A glutamate on a strand, flanked by hydrophobic residues and neighbored by helices, marked the site on a PaaI family thioesterase where a nanobody was modelled. All structures here were computed, and the effects on binding were predicted from them rather than measured.

Target sequence: MKETNSSILKLVGNDHFSTYCHIELLDVSPGYAKARMLISNEHLNGFGTVHGGAIFTLADFVFGSASTAHGRIAVAINCSIAYLKAAKQGYLTAEAKEIYIGYKLATYIVTITNEENEPIATFQGTAYRKGEKIEELIA

Starting nanobody: QVQLVESGGGLVRTGGSLRLSCAASGSTSYLQSFKWYRQAPGLQREWIATIYLNGIVNYASSVEGRFTGSRENEETVYLYLNNLEPEDTAVYYCEVYSLRSKEFYWGQGTQVTVSS

Predicted structure:
Amino acid sequence: MKETNSSILKLVGNDHFSTYCHIELLDVSPGYAKARMLISNEHLNGFGTVHGGAIFTLADFVFGSASTAHGRIAVAINCSIAYLKAAKQGYLTAEAKEIYIGYKLATYIVTITNEENEPIATFQGTAYRKGEKIEELIA
Amino acid sequence: QVQLVESGGGLVRTGGSLRLSCAASGSTSYLQSFKWYRQAPGLQREWIATIYLNGIVNYASSVEGRFTGSRENEETVYLYLNNLEPEDTAVYYCEVYSLRSKEFYWGQGTQVTVSS
Repeated sequence: MKETNSSILKLVGNDHFSTYCHIELLDVSPGYAKARMLISNEHLNGFGTVHGGAIFTLADFVFGSASTAHGRIAVAINCSIAYLKAAKQGYLTAEAKEIYIGYKLATYIVTITNEENEPIATFQGTAYRKGEKIEELIA
Repeated sequence: QVQLVESGGGLVRTGGSLRLSCAASGSTSYLQSFKWYRQAPGLQREWIATIYLNGIVNYASSVEGRFTGSRENEETVYLYLNNLEPEDTAVYYCEVYSLRSKEFYWGQGTQVTVSS
């Protein structure tokens, strides 16, 4: 079973920026996360397509969720993103998968797709894993 | 399983107000955000508002300033409809996602009719 851990729910519930971006967690377990983002006018650039920064935020959200789901605090140290296709409306879905985890470092790939399951972006991130556990820092 | 029931719809004159509610029952642990949608005859379903666990509410531009969402608890949300116009006539639906079941649930909807 992987149900959402209450510590992870508290982190998501206090994440003001992801809420501002209309991001909703769909699944999370150690090394895995999935979320969707409802595109709104606030996401759009001057051409009427989703801003690259919004897409990055969605990718970063699932990357962070997947890495912290192991129970230790993890912080991003390197991220890169490639934008493959423009989006205008509907939901974007992001899925993070772990490709490596060690004592101090973990690396993830994120794919973002539209409602037709077409690739919108790909993202790679590396997290530094701290010694502290999430439970020790969440009141 | 989660069941959603919307209520509070009805007939109101232009400029009037209504309060819609959406109540979840069943296996309601780990419910995420509630969303309000509406659908007028012959049109596609339109997103209206998302009400998050932390109390933040995002609104569609078409209703911002007139509609207010709120969350009573993990199972119940409201949508306050103010300054209603005939174009607001629609069936109003709520949706919720459960991290426990990893499924979306919808209510049957409640009719709002705004007369001139």

The first candidate changed the nanobody's serine 33 to lysine, replacing a CDR1 residue hydrogen-bonded to that glutamate, target Glu24. It seemed in the model to bind less strongly than the starting design. The lysine only rested against Glu24, while binder Lys35 and Trp47 lost contacts, suggesting that the longer chain crowded the interface.

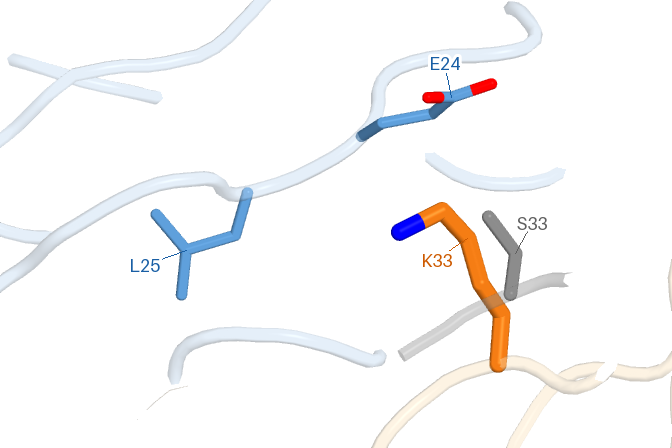
Serine 33 to lysine near target Glu24 and Leu25, with the old side chain gray, the new one orange and target residues blue. Dashes in these pictures mark polar contacts in a single prediction; the text follows the consensus of the predictions, so the two can differ.

The next candidate combined lysine 35 to tyrosine with isoleucine 56 to asparagine. The lysine had formed a salt bridge with target Glu24 and a hydrogen bond with Tyr91; the isoleucine, in CDR2, had touched target His16 and Thr19. Against the current lead, still the starting design, the pair was predicted to lose heavily. No reliable pose emerged, and either the lost charge or the lost nonpolar surface could have been responsible.

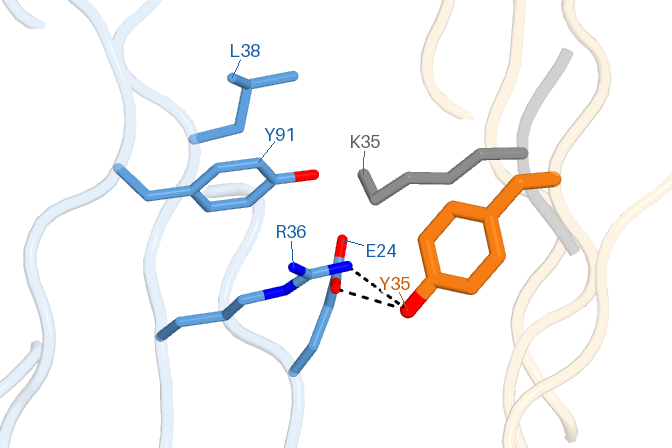
Lysine 35 to tyrosine among target Glu24, Arg36, Leu38 and Tyr91.

Asparagine 58 to glycine in CDR2 and tyrosine 97 to histidine in CDR3 replaced residues hydrogen-bonded to the target backbone, at Thr19 and Leu26 respectively. With both in the sequence, computed affinity was lower. The complex could not be placed confidently, perhaps because those bonds had helped orient it.

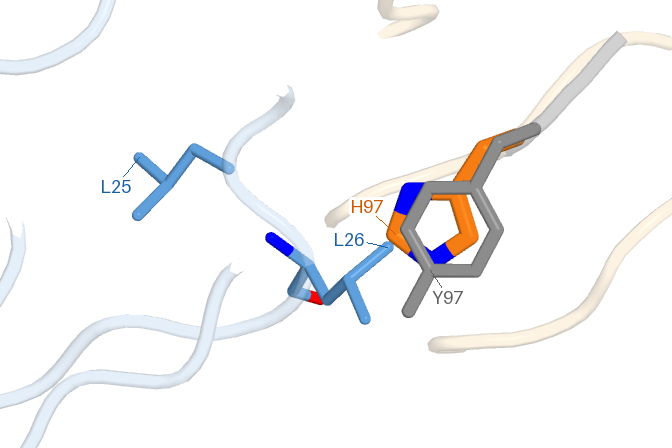
Tyrosine 97 to histidine beside target Leu25 and Leu26.

Leucine 99 to phenylalanine enlarged a CDR3 residue lying against target Leu9, Leu25 and Leu26. Built from the current lead, this candidate was predicted to be neither stronger nor weaker, and was not kept. The ring met the same leucines, apparently gaining nothing from its bulk.

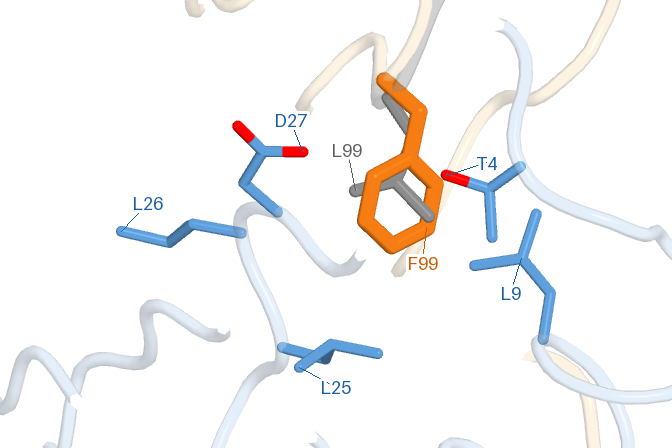
Leucine 99 to phenylalanine near target Leu9, Leu25 and Leu26.

Tyrosine 97 to lysine, lysine 102 to tyrosine and phenylalanine 104 to tryptophan came together in CDR3. The original aromatics had both touched target Leu26, the phenylalanine also Arg36, while the lysine paired with target Asp27. The mutations greatly weakened predicted binding. No dependable pose remained, plausibly because a backbone bond and a salt bridge were removed at once.

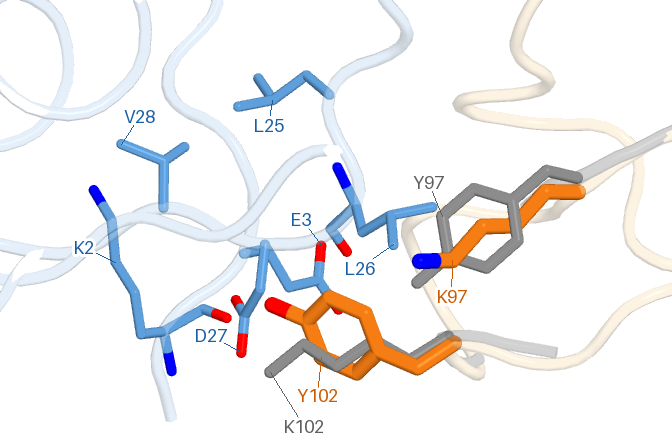
Lysine 102 to tyrosine and tyrosine 97 to lysine, laid onto the earlier pose near target Leu26 and Asp27.

Isoleucine 56 to methionine altered the contact with target His16 and Thr19. The candidate appeared in the model to bind about as strongly as the current lead, which stayed in place. Methionine kept both contacts and reached target Tyr20, suggesting room for a longer nonpolar chain but little reward.

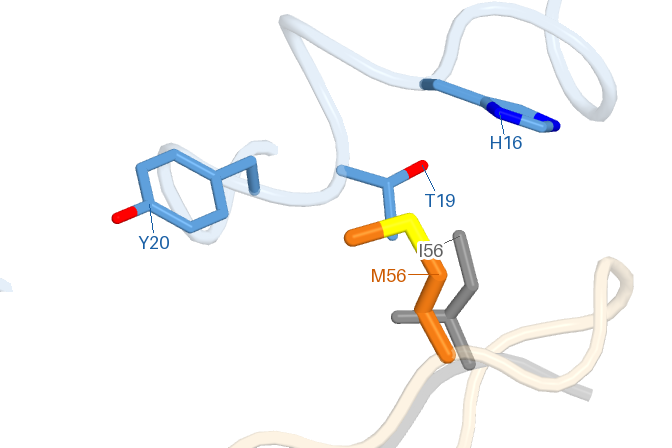
Isoleucine 56 to methionine beside target His16, Thr19 and Tyr20.

Another candidate joined serine 33 to glycine, asparagine 54 to serine and phenylalanine 104 to threonine. The old residues had respectively bonded to target Glu24, bonded to the Gly13 backbone, and covered Leu26 and Arg36. Against the current lead, it was expected to lose on binding. The smaller replacements made little or no contact, so the loss may have been shared.

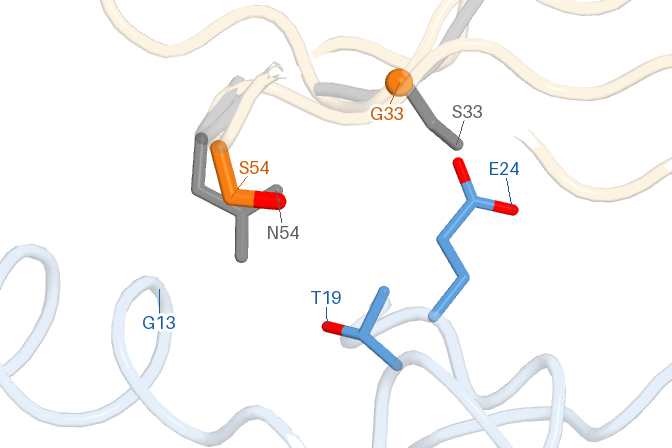
Asparagine 54 to serine and serine 33 to glycine near target Gly13, Thr19 and Glu24.

Leucine 31 to isoleucine and glutamine 32 to isoleucine, in CDR1, accompanied tyrosine 52 to tryptophan in CDR2. The leucine had lacked a steady partner, the glutamine had grazed target Leu25, and the tyrosine had rested on target Thr19. Once these were in the sequence, predicted affinity was higher, and the candidate became the current lead. Binder Trp52 spread across target Thr19, His22 and Glu24, although binder Ser33 lost its hydrogen bond. With the isoleucines scarcely engaged, the broader ring was a plausible cause, but it was not tested alone.

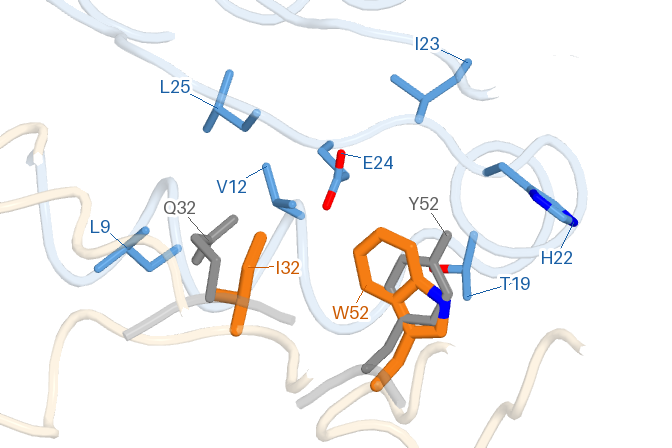
Tyrosine 52 to tryptophan and glutamine 32 to isoleucine near target Val12, Thr19, His22, Glu24 and Leu25.

Lysine 35 to leucine exchanged the salt-bridge partner of target Glu24 for a hydrocarbon. Made from the new lead, it was by far the weaker binder in prediction. It had no trustworthy pose, and the single mutation suggested that the target's carboxylate needed a positive partner.

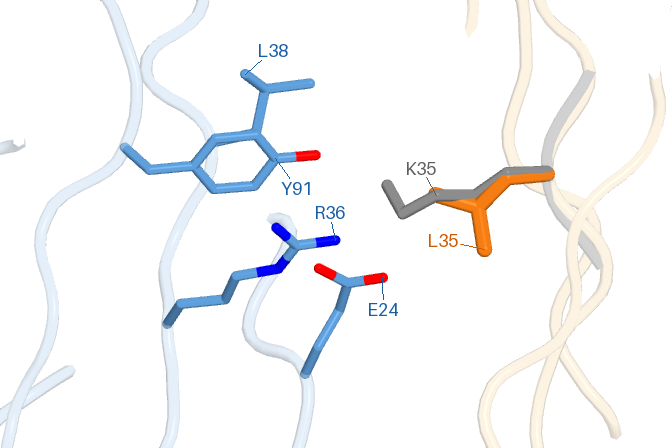
Lysine 35 to leucine, laid onto the earlier pose near target Glu24, Arg36 and Tyr91.

Tyrosine 30 to valine and tyrosine 97 to phenylalanine changed residues touching target Leu9 and Leu26, respectively. Together they weakened modelled binding. Both packing contacts survived, but phenylalanine lacked the hydroxyl that had bonded to the Leu26 backbone. That was a likely cost, though the valine may have contributed.

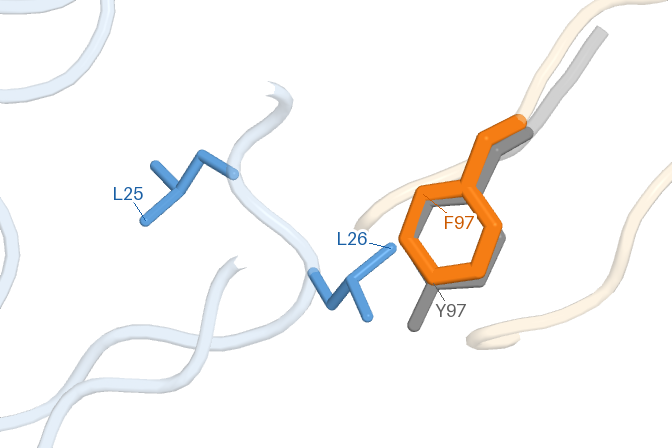
Tyrosine 97 to phenylalanine beside target Leu25 and Leu26.

Asparagine 58 to tyrosine, tyrosine 97 to valine and lysine 102 to arginine replaced partners of target His22, Leu26 and Asp27. This candidate seemed, by computation, to bind less strongly than the current lead. The nanobody sat differently, with its new tyrosine at target Pro30 and His70, its valine at Leu9 and its arginine at Gly13. These contacts apparently did not repay those surrendered.

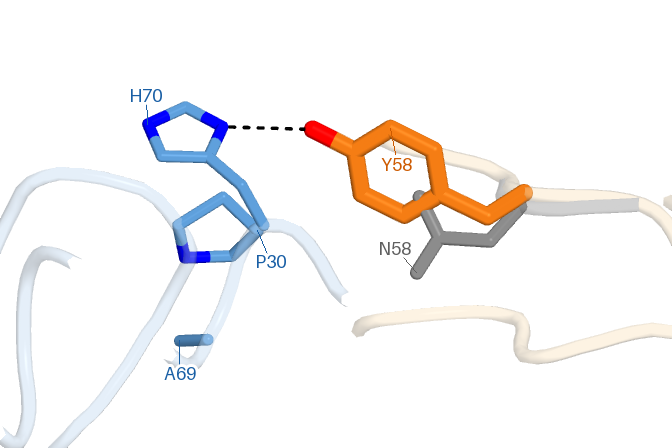
Asparagine 58 to tyrosine near target Pro30 and His70, with the old binder laid onto the new pose.

Serine 98 to asparagine changed a CDR3 residue without a steady target contact. It was predicted to win against the current lead and was carried forward. The asparagine also had no lasting partner, but binder Tyr30 gained target Ser6 and binder Ile32 gained target Lys10 and Gly13, while binder Asn54 lost its bond to Gly13. An indirect adjustment of the loops was possible; direct contacts offered no explanation.

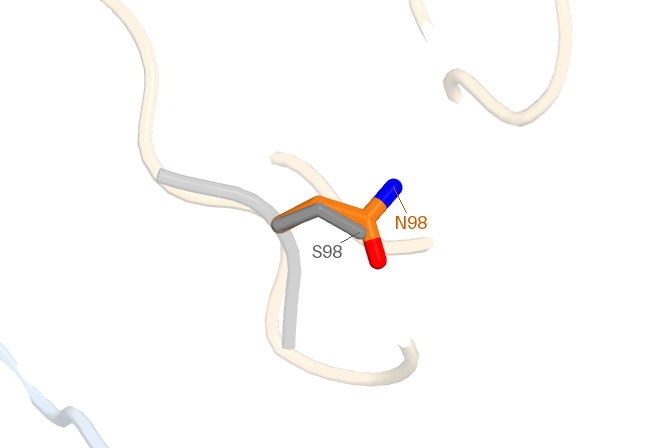
Serine 98 to asparagine, with no target residue near enough to draw.

Tyrosine 97 to asparagine and phenylalanine 104 to histidine put polar groups where rings had met target Leu26 and Arg36. With both present, expected affinity was much lower. The asparagine only brushed the target strand and the histidine held no steady contact, consistent with a need for reach and nonpolar surface.

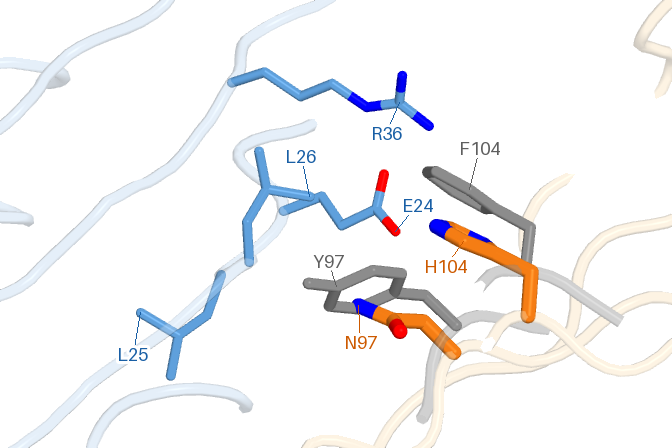
Tyrosine 97 to asparagine and phenylalanine 104 to histidine near target Glu24, Leu26 and Arg36.

Glutamate 95 to tyrosine was paired with arginine 100 to lysine in CDR3. The glutamate, initially bridged to target Arg36, by then had no steady partner; the arginine formed a salt bridge with target Glu3. Derived from the current lead, this was the weaker predicted binder. The tyrosine merely grazed Arg36 and the lysine Glu3, hinting that charge alone did not preserve the arginine's bridge.

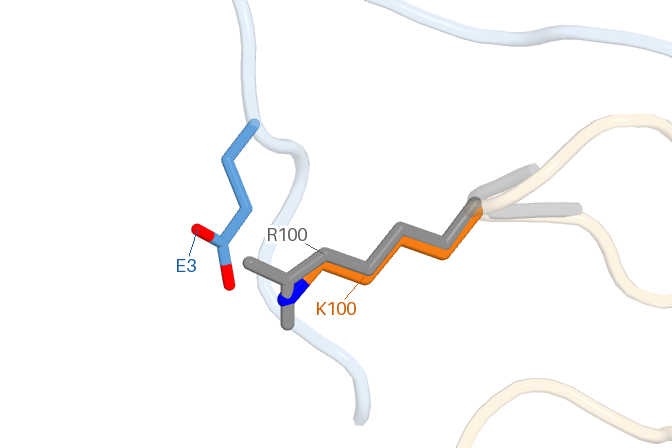
Arginine 100 to lysine beside target Glu3.

Phenylalanine 34 to methionine, at a CDR1 position without steady target contact, came with leucine 99 to valine, facing target Leu9, Leu25 and Leu26. The pair greatly improved predicted binding and gave the new current lead. Binder Val99 retained only Leu9, and binder Met34 remained unengaged. Binder Ile32 replaced Tyr30 against target Leu9, and binder Thr50 gained a hydrogen bond to target His22. The loops may have settled differently, but neither mutation could be credited alone.

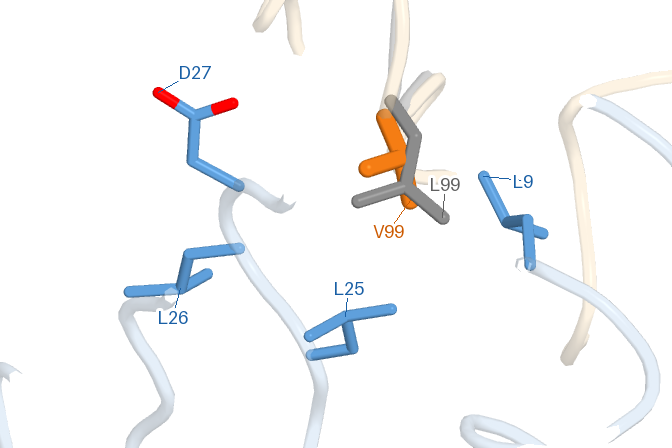
Leucine 99 to valine near target Leu9, Leu25 and Leu26.

Asparagine 54 to serine shortened a CDR2 residue that by then hydrogen-bonded to target Asn14 and Thr19 and lay against His16. The candidate appeared in the model to bind far less strongly than the current lead. Serine only skimmed those residues, probably too short to sustain the network, and binder Ile32 lost contacts too.

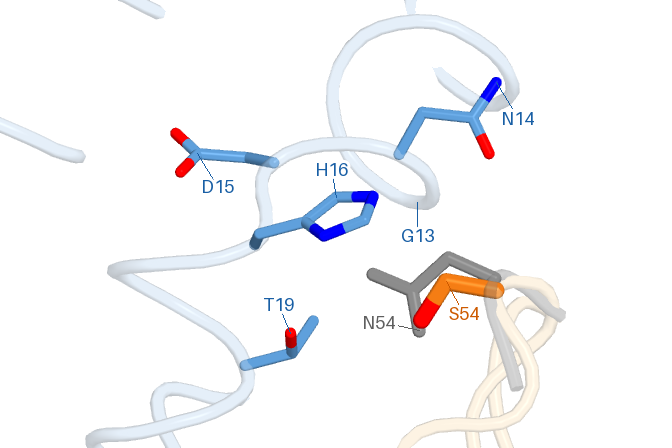
Asparagine 54 to serine near target Asn14, His16 and Thr19.

The best design overall carried leucine 31 to isoleucine, glutamine 32 to isoleucine, phenylalanine 34 to methionine, tyrosine 52 to tryptophan, serine 98 to asparagine and leucine 99 to valine. It had a confidently modelled interface and was predicted to bind far better than the start.

Final sequence: QVQLVESGGGLVRTGGSLRLSCAASGSTSYIISMKWYRQAPGLQREWIATIWLNGIVNYASSVEGRFTGSRENEETVYLYLNNLEPEDTAVYYCEVYNVRSKEFYWGQGTQVTVSS

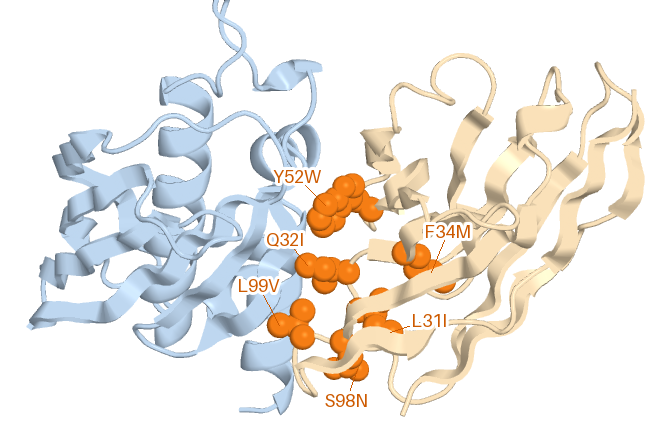
The whole final complex, with the target pale blue, the binder pale orange and side chains differing from the start as orange spheres.

The predictions favored a binder with Lys35 to pair with target Glu24, Asn54 to hydrogen-bond with target Asn14 and Thr19, and Tyr97 to offer a ring and hydroxyl to target Leu26, though position 97 was never mutated alone. Around these, the favored binder placed a broad aromatic at 52, nonpolar chains at 32 and 56 and a compact one at 99, and kept Lys102 at target Asp27 and Phe104 at target Arg36. Binder Asn98 helped without steady contact. The predictions argued against lysine at 33, an uncharged residue at 35, serine at 54, and combinations that gave up Tyr97 or Phe104, while extra length at 56 or bulk at 99 brought no computed gain.